Interviewer: The target is a DUF3168 domain-containing protein: MLTLNDIRGYIAGLGIADGKNVYIGKLNNKKDRSIGVYHRQGSGPPVMALGGYDYSSYDIRRISLLIHWDKDVRTSEQAAYGLYEKLKNVSSLSIGDTPINCIILQVPEPVDVGTDDNGVYEYVIWLDFVYQRK

The starting minibinder is: GPDEVETPEEIRIVVEALREYLAAFEANGGIFDPAVFSRFMRTLRRASKRAHRLVREKMRSLLGLDVPEAARALAAFLRELLRAYEAQ

Backbone model:
Amino acid sequence: MLTLNDIRGYIAGLGIADGKNVYIGKLNNKKDRSIGVYHRQGSGPPVMALGGYDYSSYDIRRISLLIHWDKDVRTSEQAAYGLYEKLKNVSSLSIGDTPINCIILQVPEPVDVGTDDNGVYEYVIWLDFVYQRK
Amino acid sequence: GPDEVETPEEIRIVVEALREYLAAFEANGGIFDPAVFSRFMRTLRRASKRAHRLVREKMRSLLGLDVPEAARALAAFLRELLRAYEAQ
């Protein structure tokens, strides 16, 4: 099973943010140059006409990434788009022992959500990991 | 704390930005467009800290939803926000 923590480790390994600054769940405003990894609900589980999940060979882990960077618009944009490009250009991937069939980017570019109250720029990337069920 | 005071010009800019975003969202078949949203957020940031903060906080609250559901919830919120501004 592909866990949220497995995905955090993968995101940390991409080298955009320092690995200690890649968190599961809610970011607080104590650290600049951070990425939060959030579970995202689906529209409902895929339901196959012939038996649903029990007969499918894959599962989907749906993720929101919140990039909480710094007060410089240029470096913050570079971080968000750099992360997006690394995710877009994956040609082959395993996370730990789990082969990833594909990554589905649910947006064509990072979403600029502005700044927090301290002027720190934030971006959102929505994506899904489609992986082989154990 | 008390709401940040907005000038009539700032209110006009926010109202126009809300109308333009919602029109663009509907013209795009209710499909979220990050470029349109990002431009909208930049306009709000320049015009009104209050409006920008309200929309940013709403967007952050939607991070757990699927993309189509988040987009629809955001649009619903923006319609209510527009109505509130128009009632001033």

Designer: Every structure and effect here is predicted, and nothing is measured.

Interviewer: The first round pairs binder mutations R45→K and H52→Y. R45 grazes target D112, G114, T115 and Y121, while H52 rests on G114 and T115. What's the effect on binding?

Designer: Negative, and strongly so in the prediction. No reliable bound arrangement emerges. Tyrosine may be too bulky there, but either mutation could be responsible.

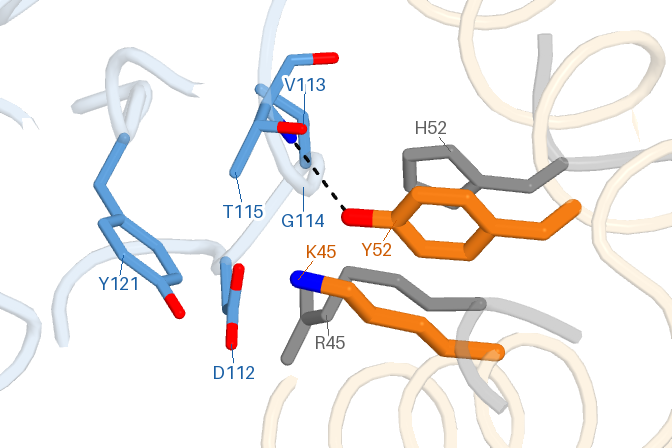
R45→K and H52→Y near target D112, G114, T115 and Y121, with old side chains gray, new ones orange and target residues blue. Dashes in these pictures mark polar contacts in a single prediction; the text follows the consensus of the predictions, so the two can differ.

Interviewer: Back on the starting design, F32→I changes a loop residue lying against target V111 and W126. Is the effect on affinity positive, negative or null?

Designer: Null, as modelled. Isoleucine keeps only the W126 contact, which may be enough. F32 stays.

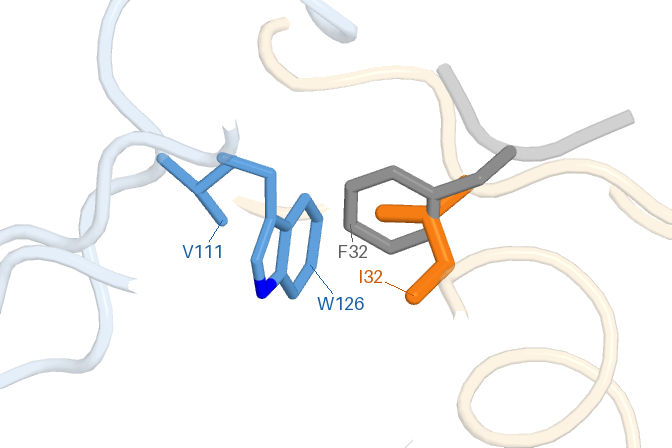
F32→I beside target V111 and W126.

Interviewer: In helix 3, M59 touches target V113 and W126. Any binding benefit from M59→F?

Designer: Yes, a predicted benefit, so this becomes the parent. The ring also reaches target V124, probably filling the hydrophobic patch better. Binder H52 gains a hydrogen bond to the V113 backbone, though R56 loses its salt bridge to target E122 and D66 its bond to the target's S43 backbone.

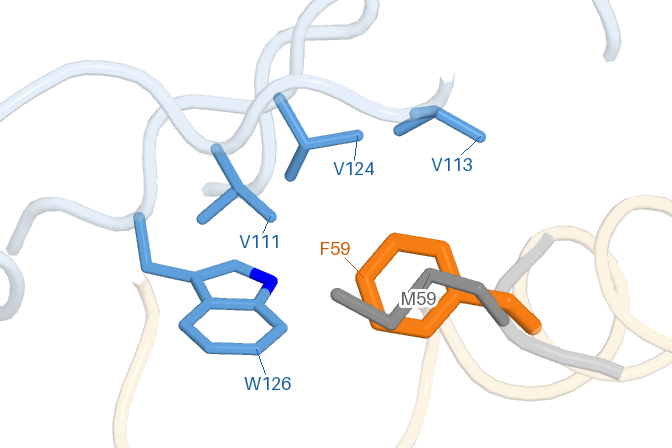
M59→F among target V111, V113, V124 and W126.

Interviewer: F25, in helix 1, has no lasting target contact. Is the F25→Y variant a stronger binder?

Designer: No, it's predicted to bind about as well. Tyrosine doesn't engage the target either, and the parent stands.

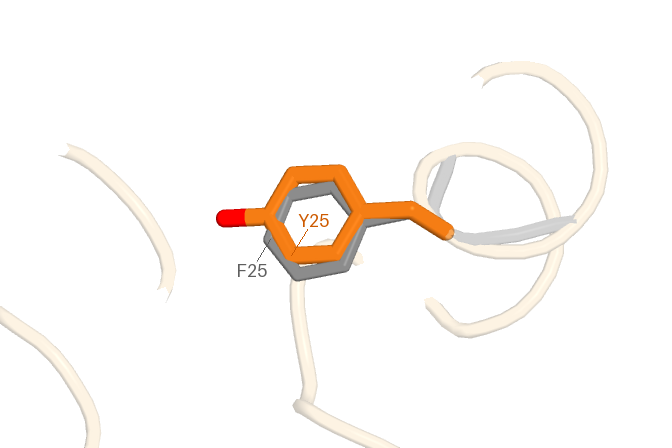
F25→Y, with no target residue close enough to show.

Interviewer: F32 lies on target V111 and W126, and F59 on V113, V124 and W126. Does F32→A with F59→K reduce affinity?

Designer: Yes, predicted affinity falls sharply, with no convincing complex. Removing a ring and putting charge into a hydrophobic patch could both hurt. Neither is kept.

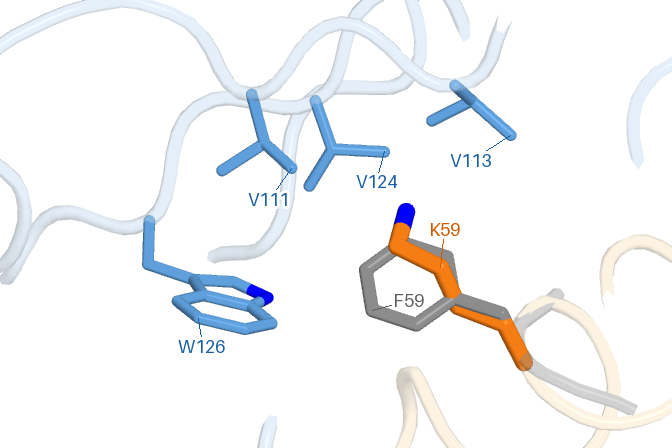
F59→K, laid onto the parent's pose, near target V111, V113, V124 and W126.

Interviewer: F37, in helix 2, leans on target V111. Is binding preserved, improved or reduced following F37→L?

Designer: Reduced, in the prediction. Leucine still meets V111, but binder P34 no longer does. The larger ring may support the neighbouring packing, and it stays.

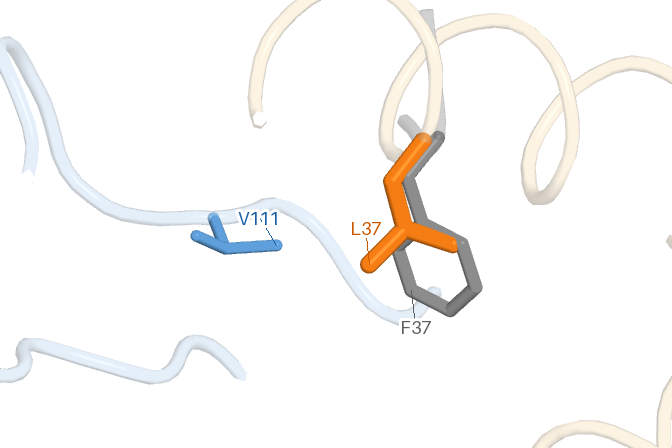
F37→L beside target V111.

Interviewer: F59→N alone replaces the ring that sits on target V113, V124 and W126. What's the effect on binding?

Designer: Strongly negative, as computed, with no dependable pose. A small polar side chain probably can't cover that nonpolar surface. The parent keeps F59.

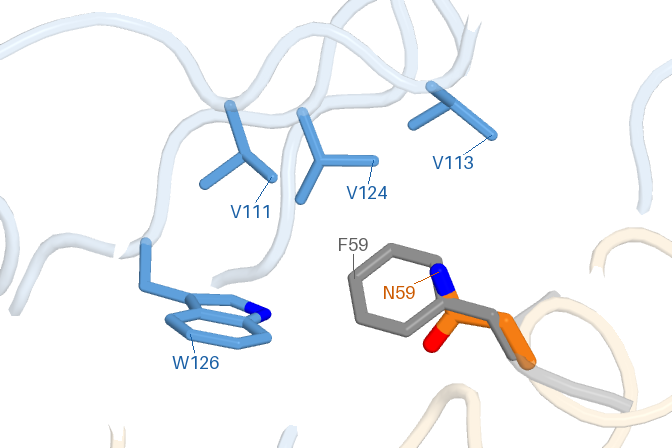
F59→N, laid onto the parent's pose, near target V111, V113, V124 and W126.

Interviewer: In helix 2, S38 touches target D112 and hydrogen-bonds to its backbone, while R39 has no stable contact. Is S38→R with R39→E positive, negative or null for affinity?

Designer: Positive, by a large predicted margin, making this the new parent. R38 still touches D112 and forms a salt bridge with target E109, while E39 stays free. Binder P34 also reaches E109, and D66 regains its bond to the S43 backbone. Charge pairing plausibly helps, but neither mutation is tested alone.

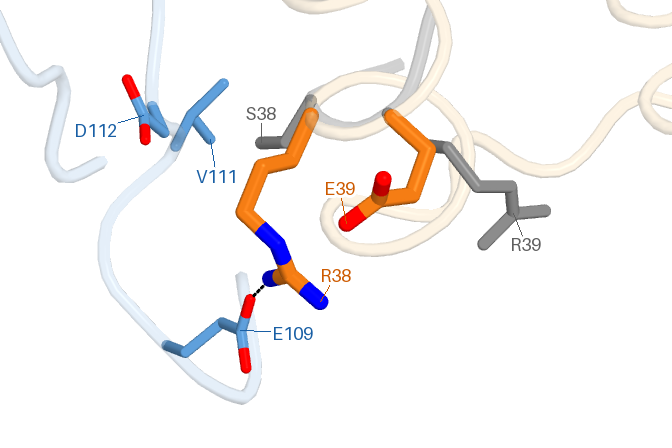
S38→R and R39→E near target E109, V111 and D112.

Interviewer: R60, in helix 3, pairs with target E122, and V67, in helix 4, nestles against target R40 and W126. Any benefit from R60→K with V67→D?

Designer: None. The pair is a large predicted liability and is dropped. K60 keeps the salt bridge, and D67 forms one with R40 while touching W126. However, binder P34 loses target E109, R42 its bridge to D112, and L63 its hydrogen bond to S64. A carboxylate against tryptophan may be costly, though lysine could contribute.

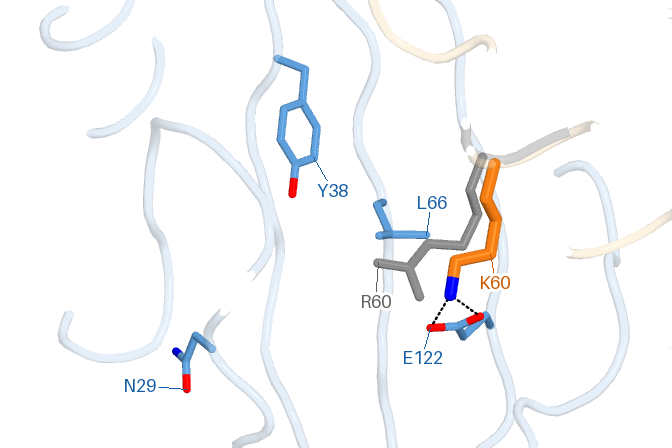
R60→K near target N29, Y38, L66 and E122.

Interviewer: R19, in helix 1, makes no persistent target contact. Is the R19→Q variant stronger?

Designer: No, it's expected to bind about as well, presumably because glutamine also stays off the interface. R19 remains.

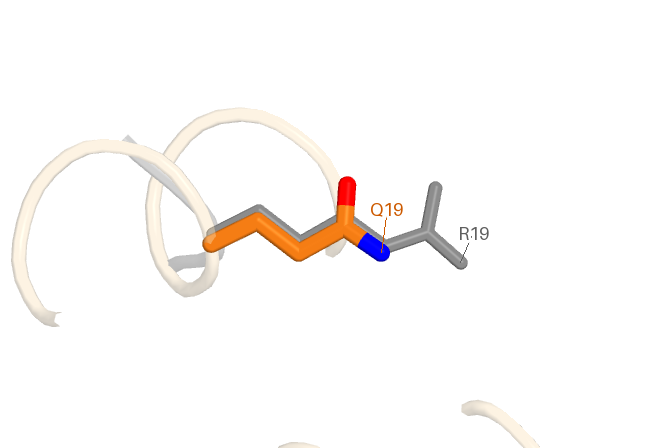
R19→Q, with no target residue nearby.

Interviewer: A35, in helix 2, brushes target E109. The binder's loop residue D66 pairs with target R40, touches G42 and hydrogen-bonds to S43. Does A35→G with D66→I reduce affinity?

Designer: Yes, computed affinity drops steeply, so the parent stands. G35 still brushes E109, and I66 touches G42 and S43 without the polar bonds. Losing those may hurt, and glycine may also loosen the helix.

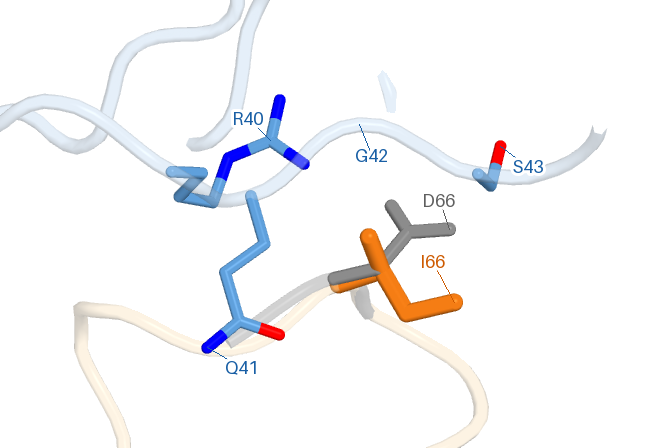
D66→I beside target R40, Q41, G42 and S43.

Interviewer: With F32 on target V111 and W126, and A35 skimming E109, is binding preserved, improved or reduced following F32→W and A35→N?

Designer: Greatly reduced, as modelled, so neither is kept. W32 adds target V107 and N35 still skims E109, but binder P34 loses V107, E109 and V111. Tryptophan may crowd the proline out, although asparagine's part is unresolved.

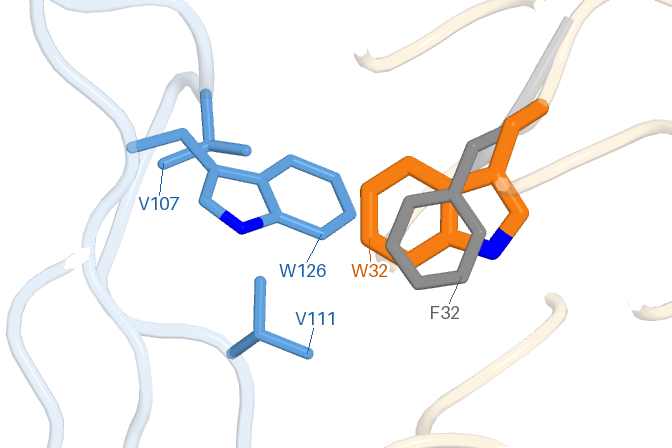
F32→W near target V107, V111 and W126.

Interviewer: F25→Y comes up again on the current parent, where F25 still lacks a steady target partner. What's the effect?

Designer: Neutral, by prediction. Tyrosine finds no partner either, and isn't carried forward.

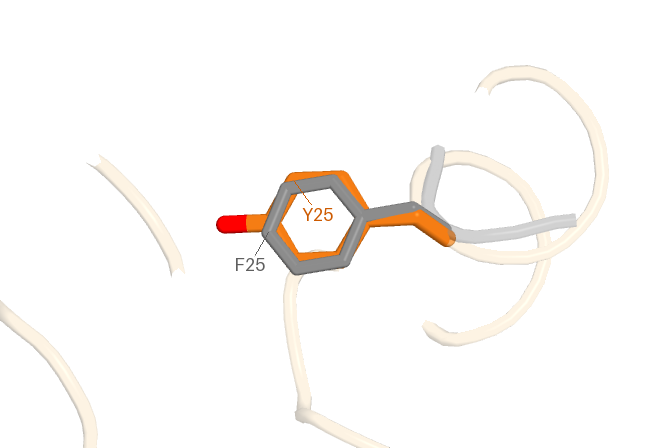
F25→Y, with no target residue in range.

Interviewer: R45, in helix 2, lightly touches target G114, T115 and Y121. Is R45→H positive, negative or null?

Designer: Null, as computed. Histidine only grazes T115, suggesting these glancing contacts matter little. The parent is unchanged.

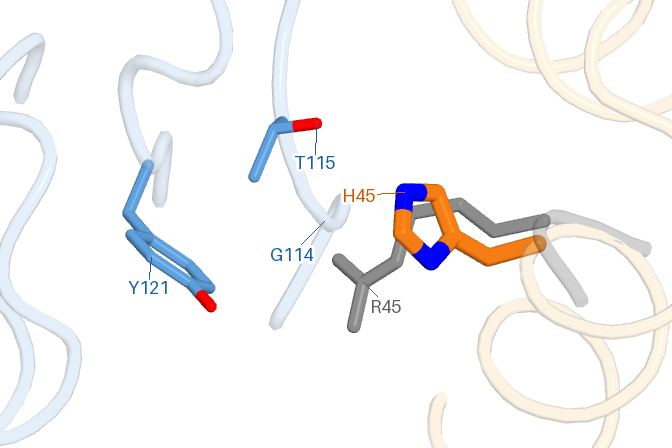
R45→H near target G114, T115 and Y121.

Interviewer: Any benefit from F37→M, replacing the ring against target V111?

Designer: None. It's a predicted liability. Methionine only skims target V111 and D112, and binder R56 loses contact with V113. As with leucine, the ring's shape seems hard to replace, so F37 stays.

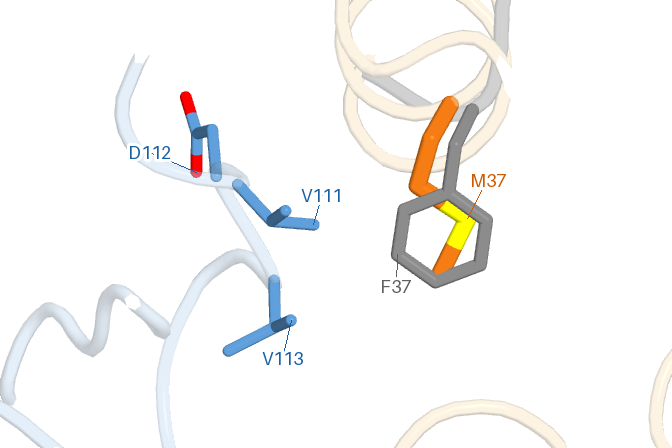
F37→M near target V111, D112 and V113.

Interviewer: E69, in helix 4, just reaches target S43. Is the E69→K variant stronger?

Designer: No, predicted binding is about the same, and E69 stays. Lysine has no lasting contact. Binder H52 loses target G114, and D66 loses its R40 salt bridge and S43 backbone bond. The contacts don't explain why that costs so little.

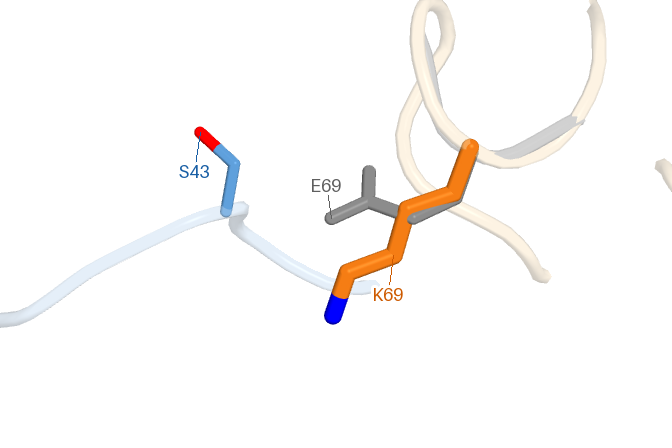
E69→K near target S43.

Interviewer: Which design is best overall?

Designer: The one carrying M59→F, S38→R and R39→E, with a confidently modelled interface and far better predicted binding than the start: GPDEVETPEEIRIVVEALREYLAAFEANGGIFDPAVFREFMRTLRRASKRAHRLVREKFRSLLGLDVPEAARALAAFLRELLRAYEAQ

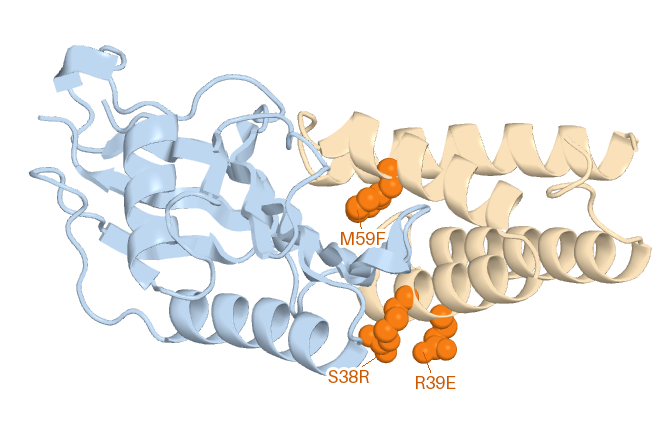
The final complex, with the target pale blue, the binder pale orange and side chains changed from the start as orange spheres.

Interviewer: What does this target want from a binder?

Designer: The predictions favor hydrophobic cover over the target's strand residues V111, V113, V124 and W126. On the binder, phenylalanine does best among the residues tried at 59 and 37, while 32 accepts phenylalanine or isoleucine. P34, M41, L63 and V67 extend that packing.

Around it, they favor positive binder side chains facing target acids: R38 to E109, introduced together with binder E39, then R42 to D112, R56 to D117 and R60 to E122. Binder D66 offers hydrogen bonds to target S43, though its salt bridge seems dispensable.

They argue against a small polar residue at 59. Lysine there, alanine or tryptophan at 32, tyrosine at 52, isoleucine at 66 and aspartate at 67 are also suspect, though each appears only in a pair. The single mutations at 19, 25, 45 and 69 make little predicted difference.